Scientist: The target is a DUF4625 domain-containing protein from an unclassified Bacteroides. Its site combines an exposed strand edge, whose backbone needs hydrogen-bond partners, with greasy side chains and nearby acids. How can a 69-residue minibinder satisfy all three?

Target sequence: MKRLYLLTAAALILLTGCQFETSTSRGISIEKSELARIDEDNQIVPAEDKTFKRGEDVHYILYNVGKFKEGEDGLHWLEMDLEVTDQDDNIILDAKEMLGENGHIKLEGGYAATPYGTFETTEDLEPGKYRIKLTIYDKVGNGRATVSSTIVIE

Starting binder: MAKRRPRYSITLKLPDGRSALFLPGGLVFFFNDETASYLDPDDPDPDRPKPGITRAEAEEVIRAYLERR

Predicted complex (target, then binder):
């Protein structure tokens, strides 16, 4: 009897420290990803606590994505989607096919170095937890890679 | 009175060193260190790149574009 409540308390403590990040990939991979700010000198400043103030831009940076398959024309074809949902799973932002024809480019060695998505928050955004999901596609090779992370807006 | 909607973009570094900025509705900027050229989907000739403008001018073009959408 007495030892059962101790196990319950330990489990609750462990859960309060977790932030949910997921990554999946097929055909292409992402070496590293992170949430960040970009300062006035265009430097990437990691947001390790994943916490942003209303009115700040939230950047989701992908590092070294590939290897993209080269098409018959010697070019690669990238596409990117960005999704933001609130804690009730309501879609706040659902941006698809952002690159279109302009994603048809030559990549050196078949890798994209630092593609990123940006969610521009506003002062009237409801504070709370959100999920930000960024997907990058290889349209030639039918590859994809997805990252998702929980952020806090305050 | 149009409410300000959440805005988004995608940024991609090109092999020639420029940064491509993709905005809602098909506005695309190609930034170098000093200037940007761009494709405006609302232009009468949307496939012809507009000539280079300063970074400050590009920011104003973006602001005006997003406000009219």
């Amino acid at each position: 009897m007495k030892r059962l409540y101790l196990l319950t308390a330990a489990a609750l403590i462990l859960l309060t420290g977790c932030q949910f990040e997921t990554s999946t990939s097929r055909g292409i991979s992402i070496e590293k990803s992170e949430l960040a700010r970009i300062d006035e000198d265009n430097q990437i400043v990691p947001a390790e606590d994943k916490t942003f103030k209303r009115g700040e831009d939230v950047h989701y940076i992908l590092y070294n994505v590939g290897k993209f398959k080269e098409g018959e024309d010697g070019l690669h074809w990238l596409e990117m989607d960005l999704e933001v949902t609130d804690q009730d799973d309501n879609i706040i932002l659902d941006a698809k096919e952002m690159l279109g024809e302009n994603g048809h480019i030559k990549l050196e060695g078949g890798y994209a170095a630092t593609p990123y998505g940006t969610f521009e928050t506003t002062e009237d955004l409801e504070p709370g937890k959100y999920r930000i999901k960024l997907t990058i596609y290889d349209k030639v090779g039918n590859g994809r890679a997805t990252v998702s992370s929980t952020i806090v807006i305050e | 009175m149009a409410k300000r909607r959440p805005r988004y973009s995608i940024t991609l570094k090109l092999p020639d060193g420029r940064s491509a900025l993709f905005l809602p509705g098909g506005l695309v900027f190609f930034f170098n260190d000093e200037t940007a050229s761009y494709l405006d989907p609302d232009d009468p000739d949307p496939d012809r790149p507009k000539p280079g403008i300063t970074r400050a001018e590009a920011e104003e073009v973006i602001r005006a574009y997003l406000e009219r959408r």

Colleague: Everything I describe, structures and outcomes alike, comes from prediction, and real binding may differ. The binder lays its first strand along the target's edge: Arg7, Ser9 and Thr11 pair through their backbones with target Glu120, Thr118 and Tyr116. Binder Tyr8, Ile10, Leu12 and Phe22 cover hydrophobic surface. Each binder mutant is compared with the template, the best design up to that point.

Scientist: How does predicted affinity change with lysine 13 to glutamate, proline 24 to glutamate and leucine 39 to tyrosine?

Colleague: It holds steady, so the template stays. Old and new side chains only graze target Thr114, Met98 and Asn102, respectively, which may explain the tolerance. Binder Phe22 also gains contact with target Met98.

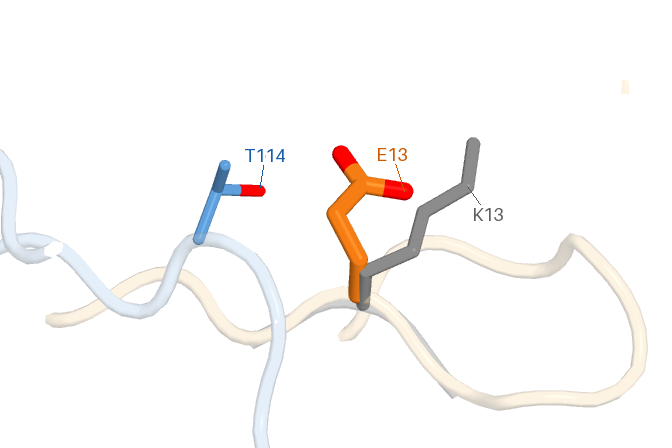
Lysine 13 to glutamate beside target Thr114, with the old side chain gray, the new one orange and target residues blue. Dashes in these pictures mark polar contacts in a single prediction; only those that persist from model to model count as bonds in the text.

Scientist: Suppose proline 6 to serine and serine 9 to alanine were present. Would the binder be poorer?

Colleague: Yes, it is predicted to be poorer. Ala9 keeps the backbone bond to target Thr118, and Ser6, in the loop before the strand, settles against target Phe119. The contacts don't explain the loss, though proline's rigidity or serine's hydroxyl might be missed.

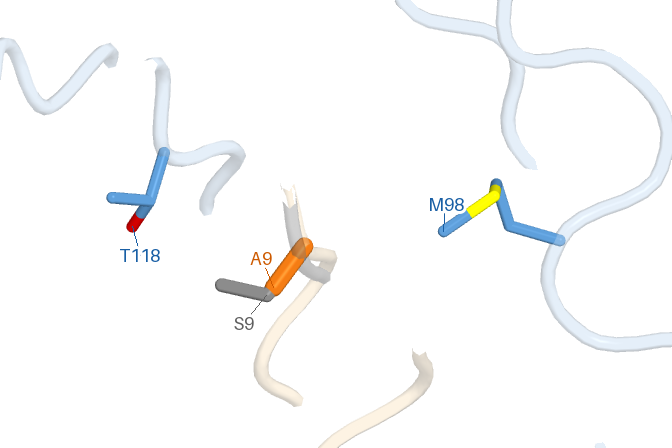
Serine 9 to alanine, with target Met98 and Thr118.

Scientist: What do arginine 7 to aspartate, isoleucine 10 to serine and phenylalanine 22 to leucine do to the complex?

Colleague: They weaken it greatly in the prediction, leaving no reliable placement. In the template, Arg7 forms a salt bridge with target Glu120, Ile10 nestles against target Met80, Met98 and Leu99, and second-strand Phe22 meets target Leu99 and Asn102. Charge repulsion and lost hydrophobic bulk could both contribute.

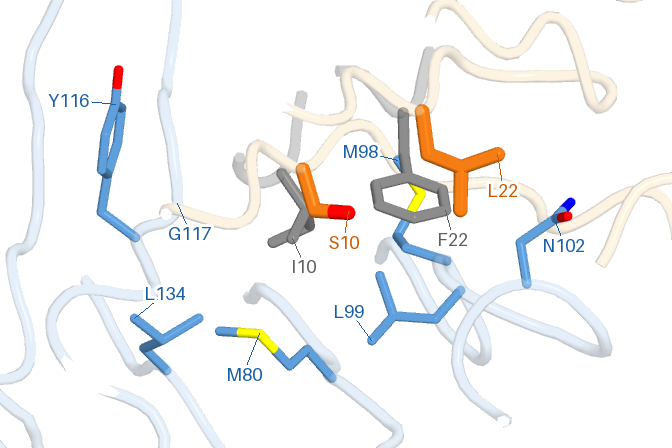
Isoleucine 10 to serine and phenylalanine 22 to leucine, overlaid on the template's pose near target Met80, Met98, Leu99 and Asn102.

Scientist: Would ordering proline 15 to glutamate with valine 61 to leucine give me a better binder?

Colleague: No, an equivalent one is expected, and the template stands. Loop residue 15 trades target Leu107 and Glu108 for Lys106, while binder Leu12 trades target Leu78 for Leu99. Helix position 61 stays off the interface.

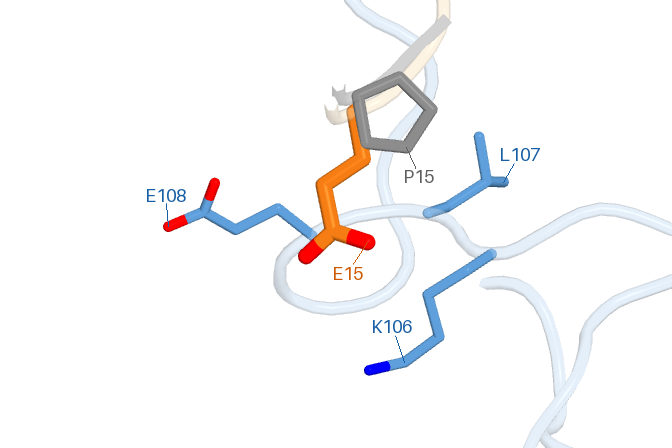
Proline 15 to glutamate, with target Lys106, Leu107 and Glu108.

Scientist: Do arginine 7 to methionine, leucine 12 to isoleucine and leucine 14 to isoleucine impair binding?

Colleague: Yes, predicted binding is impaired. Met7 keeps the backbone bond to target Glu120 but cannot form the salt bridge. Ile12 retains target Pro115 while losing Leu78 and Ile105, and position 14 still just brushes target Ile105. Small gains by binder Pro15 and Phe22 apparently don't compensate.

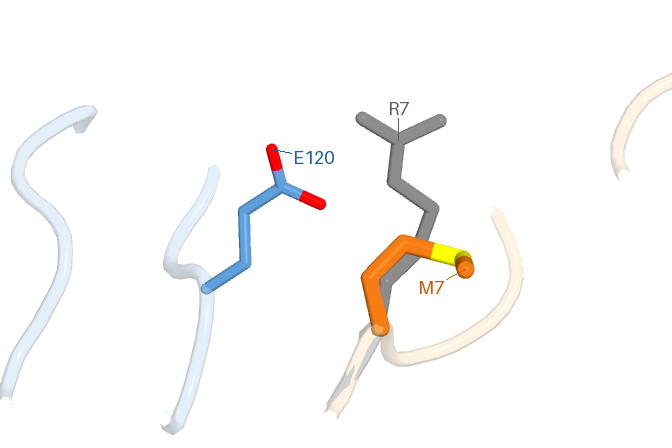
Arginine 7 to methionine beside target Glu120.

Scientist: How does a mutant with proline 6 to arginine, serine 9 to aspartate and proline 24 to lysine bind compared with the template?

Colleague: Far more weakly, by prediction, and its position is uncertain. Both prolines make only glancing contacts in the template, whereas Ser9 pairs with target Thr118. Aspartate suits strands poorly and might disturb that pairing, but it isn't tested alone.

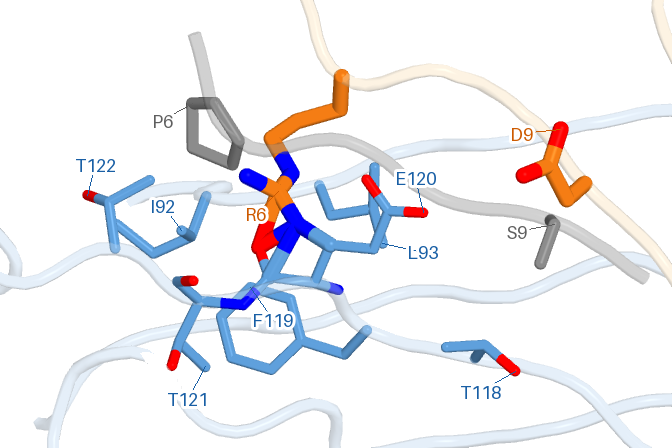
Proline 6 to arginine and serine 9 to aspartate, with target Ile92, Thr118, Phe119 and Glu120.

Scientist: What happens to predicted affinity with arginine 7 to glycine, serine 9 to leucine and phenylalanine 22 to tyrosine?

Colleague: It falls steeply, and no dependable docking emerges. Glycine removes the charge facing target Glu120 and loosens the backbone. Leucine adds bulk by target Thr118, and tyrosine brings a hydroxyl toward the surface around target Leu99. Any could be responsible.

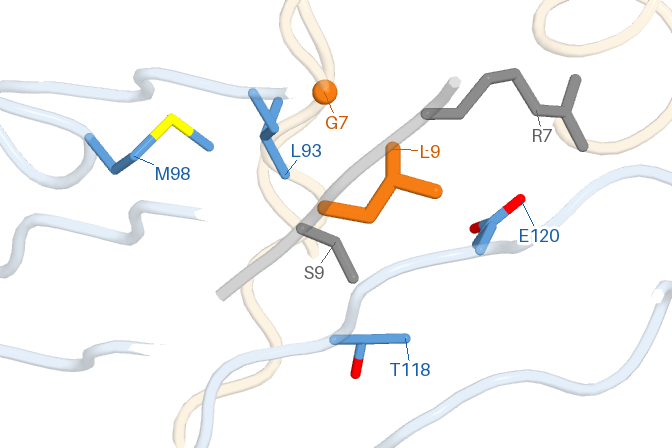
Arginine 7 to glycine and serine 9 to leucine, overlaid on the template's pose near target Thr118 and Glu120.

Scientist: Suppose we had arginine 7 to lysine and leucine 12 to isoleucine. A poorer binder?

Colleague: Yes, a poorer one is expected. Despite its charge, Lys7 keeps only the backbone bond to target Glu120. Ile12 holds target Pro115 but shifts from Leu78 and Ile105 to Met80 and Leu99. Shape may matter even between similar side chains.

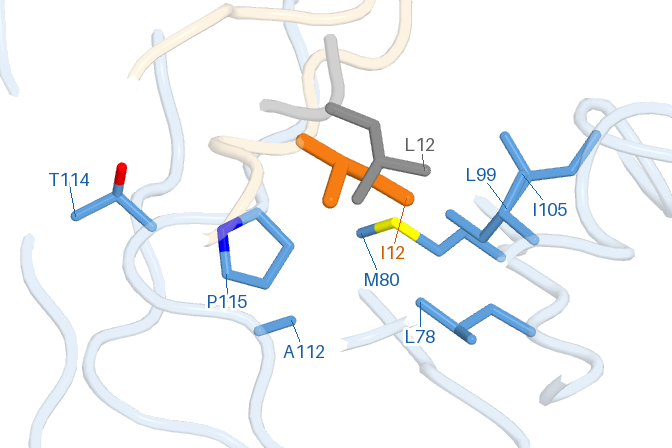
Leucine 12 to isoleucine among target Leu78, Met80, Leu99, Ile105 and Pro115.

Scientist: What do proline 24 to glutamate, proline 49 to leucine and leucine 66 to arginine do to the strength of the complex?

Colleague: They are predicted to strengthen it, and this becomes the template. Helix position 66, previously without a lasting contact, now forms a salt bridge with target Glu120, while Arg7 gives up its own. Glu24 still skims target Met98, which binder Phe22 now also engages, and loop residue 49 stays clear. The new bridge is a plausible cause, though not isolated.

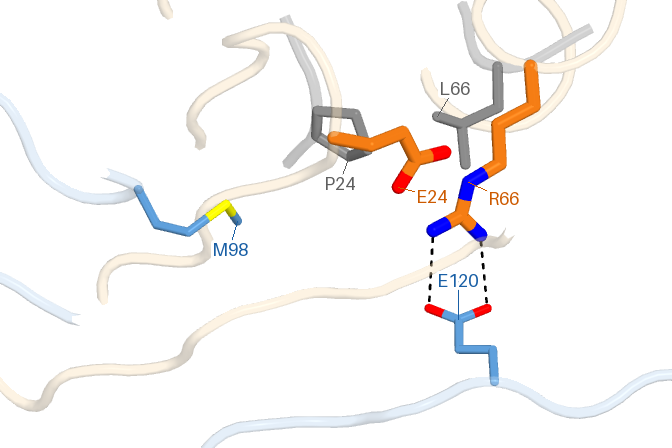
Proline 24 to glutamate and leucine 66 to arginine, with target Met98 and Glu120.

Scientist: Would ordering serine 9 to tyrosine with leucine 12 to phenylalanine get me a better binder?

Colleague: No, a far worse one by prediction, with no trustworthy binding arrangement. In the template, Ser9 pairs with target Thr118 and Leu12 fits against target Leu78 and Ile105. Aromatic rings here may crowd the paired strands.

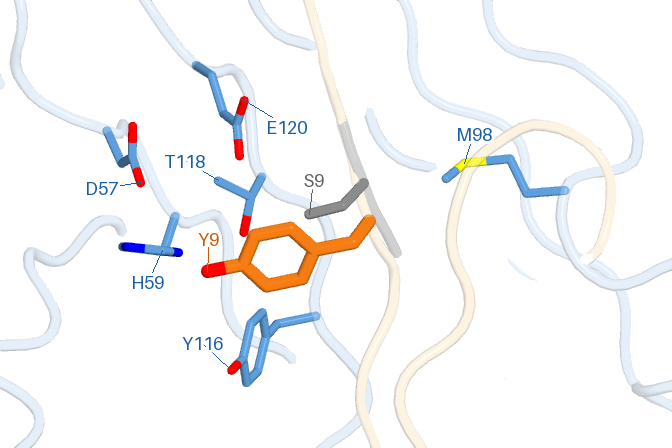
Serine 9 to tyrosine, with target Tyr116, Thr118 and Glu120.

Scientist: Is binding impaired by arginine 7 to glutamate, isoleucine 10 to tryptophan and phenylalanine 22 to tyrosine?

Colleague: Yes, severely in the prediction, and the binder cannot be placed with confidence. Glu7 would face the like charge of target Glu120, tryptophan may overfill Ile10's space by target Met80, Met98 and Leu99, and Tyr22 adds polarity alongside.

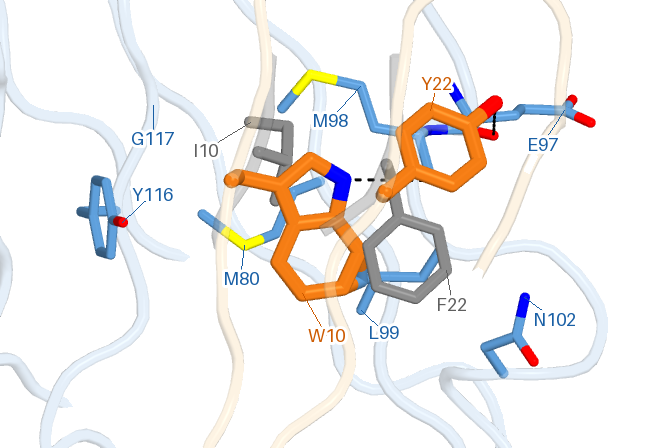
Isoleucine 10 to tryptophan and phenylalanine 22 to tyrosine, with target Met80, Met98, Leu99 and Asn102.

Scientist: Against the template, how does a mutant with arginine 7 to leucine, isoleucine 10 to methionine and phenylalanine 22 to valine bind?

Colleague: It is predicted to bind much more weakly. Leu7 preserves the contacts with target Glu120. Met10 reaches deeper, toward target Leu82 and Leu134, but leaves Leu99. Val22 loses target Met98 and Leu99, keeping only Asn102. Deeper reach may be no substitute for covering that hydrophobic patch.

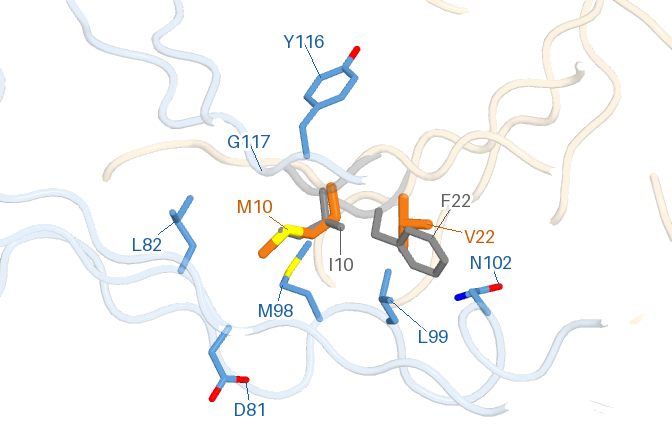
Isoleucine 10 to methionine and phenylalanine 22 to valine, with target Leu82, Met98, Leu99 and Asn102.

Scientist: Describe the change in predicted affinity from leucine 12 to valine, leucine 14 to isoleucine and leucine 39 to phenylalanine.

Colleague: It drops sharply. Ile14 and fourth-strand Phe39 make firmer contact with target Ile105 and Asn102, respectively, but Val12 only skims target Leu78, Ile105 and their neighbours. Valine is probably too short to fill leucine's place.

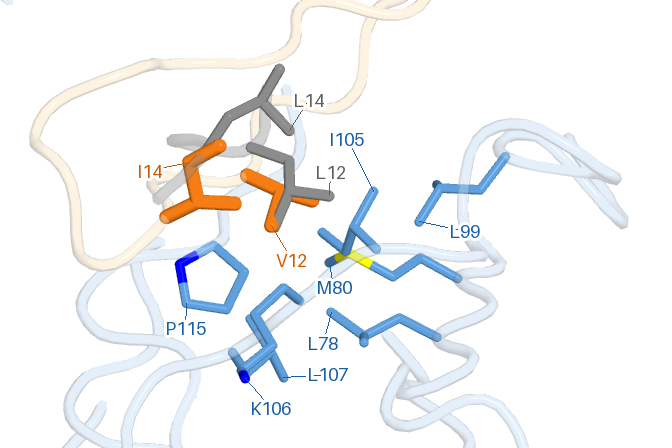
Leucine 12 to valine and leucine 14 to isoleucine, with target Leu78, Ile105 and Pro115.

Scientist: Suppose arginine 4 to glycine, leucine 12 to tyrosine and leucine 39 to phenylalanine were present. Would it bind less well?

Colleague: Yes, much less well, as modelled. Loop residue 4 and position 39 lose their light contacts with target Asp124 and Asn102. Tyr12 lies against target Ile105 and Pro115 but misses Leu78, so its ring may fit this hollow poorly.

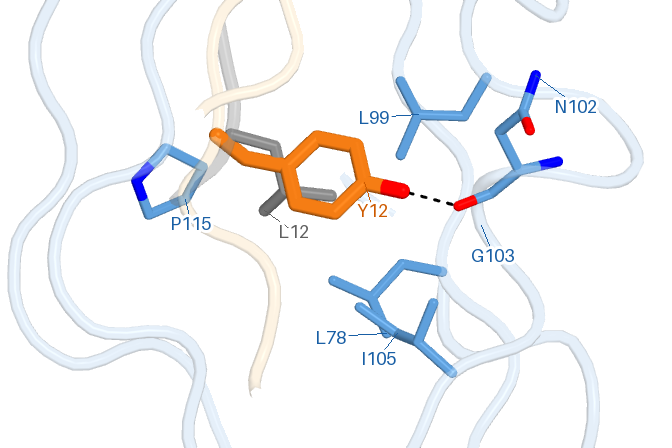
Leucine 12 to tyrosine, with target Leu78, Ile105 and Pro115.

Scientist: What do leucine 14 to tyrosine and proline 44 to aspartate do to the complex?

Colleague: They strengthen it in the prediction, and both enter the template. At the first strand's end, Tyr14 rests against target Ile105, which leucine only brushed, plausibly because a ring offers a broader face. Binder Lys13 gains target Tyr116, although Leu12 loses target Leu78. Loop position 44 stays off the interface, but could contribute indirectly.

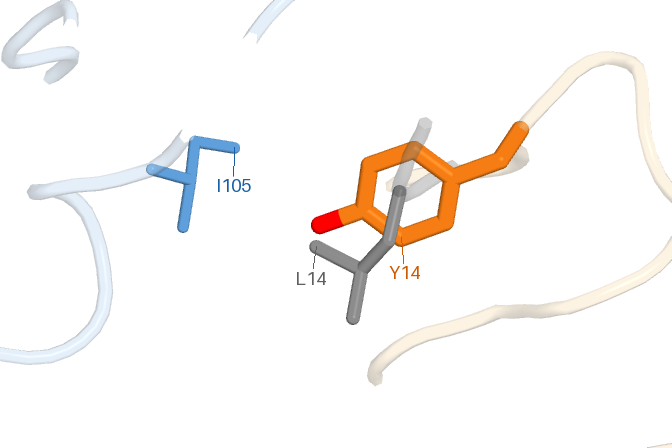
Leucine 14 to tyrosine beside target Ile105, with the old binder overlaid on the new pose.

Scientist: Would I get a better binder by ordering serine 9 to leucine, leucine 12 to valine and phenylalanine 22 to methionine?

Colleague: No, a much worse one is expected, with no convincing fit. Leu9 adds bulk by target Thr118, Val12 shortens the side chain meeting target Pro115, and Met22 removes the ring covering target Met98, Leu99 and Asn102. Their effects can't be separated.

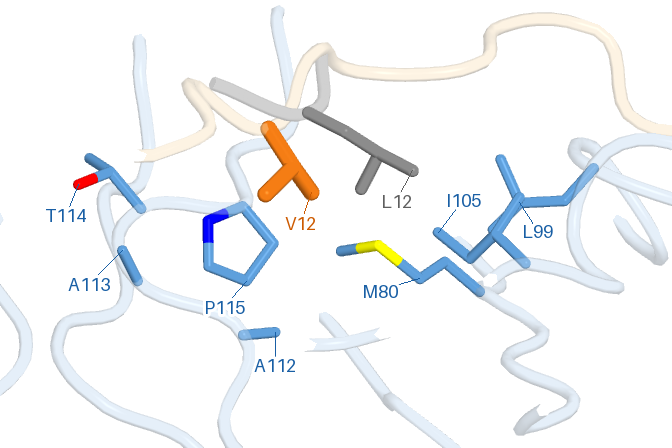
Leucine 12 to valine, overlaid on the template's pose near target Met80, Leu99, Ile105 and Pro115.

Scientist: Do arginine 7 to glutamine and arginine 66 to tyrosine impair binding?

Colleague: Yes, predicted binding suffers greatly. Gln7 keeps the backbone bond and side-chain contact with target Glu120, but Tyr66 merely grazes that acid, and the salt bridge disappears. Binder Leu12 regains target Leu78. Removing both positive charges near Glu120 is the likely cost.

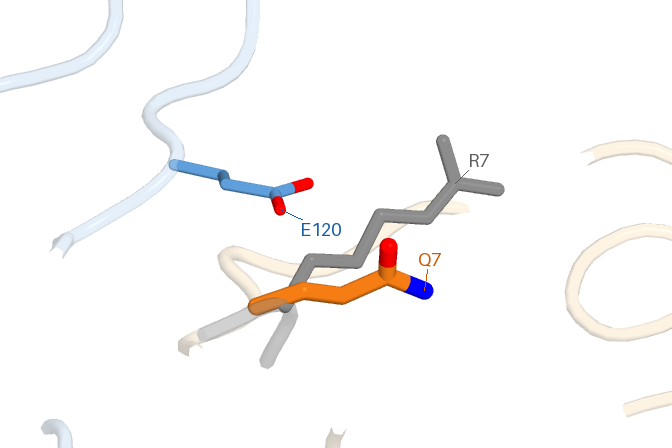
Arginine 7 to glutamine beside target Glu120.

Scientist: How does a mutant with proline 6 to phenylalanine, lysine 13 to leucine and glutamate 34 to aspartate compare with the template?

Colleague: It is predicted to bind more tightly and becomes the template. Where Pro6 met target Leu93, Phe6 sits against target Ile92, Phe119 and Leu125, a greasy cluster that should suit its ring. Leu13 keeps the backbone bond to target Thr114 and leans on that residue instead of Tyr116. Loop residue 34 has no lasting contact. Phe6 looks important, but credit belongs to the set.

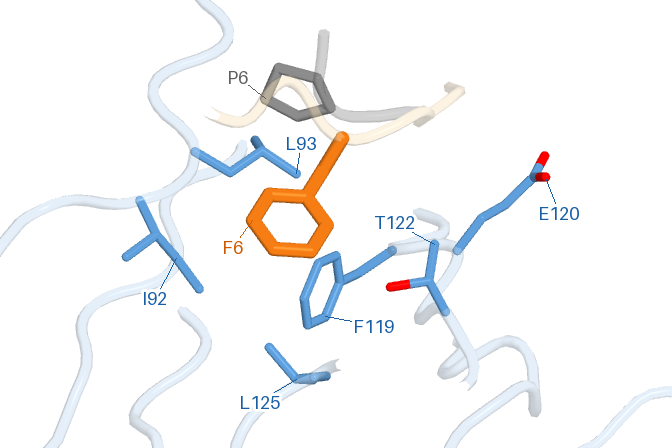
Proline 6 to phenylalanine, with target Ile92, Leu93, Phe119 and Leu125.

Scientist: Which design is best overall?

Colleague: That last mutant, with a confidently modelled interface and predicted binding far better than at the start. It carries Phe6, Leu13, Tyr14, Glu24, Asp34, Asp44, Leu49 and Arg66.

Final binder: MAKRRFRYSITLLYPDGRSALFLEGGLVFFFNDDTASYLDPDDDDPDRLKPGITRAEAEEVIRAYRERR

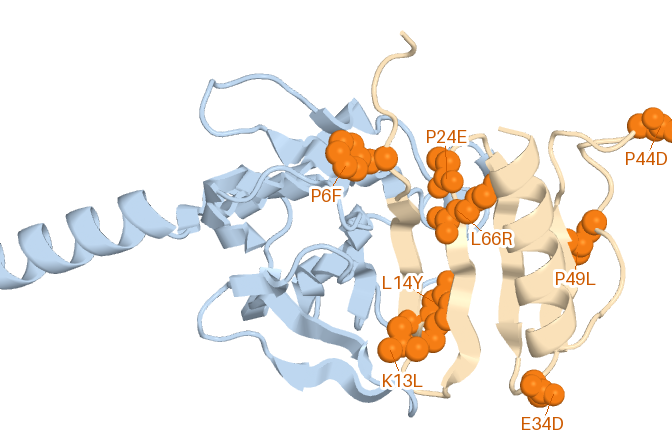
The whole final complex, with the target pale blue, the binder pale orange and side chains that differ from the start as orange spheres.

Scientist: So what does this target want from a binder?

Colleague: The predictions favor a strand pairing binder positions 7, 9, 11 and 13 with target Glu120, Thr118, Tyr116 and Thr114, supported by well-fitted hydrophobic side chains. Tyr8 covers target Leu93, Ala95 and Met98; Ile10 and Phe22 share target Met98 and Leu99; and Leu12 meets target Leu78 and Pro115. Aromatic rings at 6 and 14 accompany gains. Arginines suit the acids, with Arg66 and Arg7 at target Glu120 and Arg4 at target Asp124.

The predictions disfavor replacing Ser9, changing size or branching at 10 and 12, altering Phe22's ring, or replacing Arg7, especially with an acid. Since these mutations come in groups, the advice is firmer for the combinations than for any single position.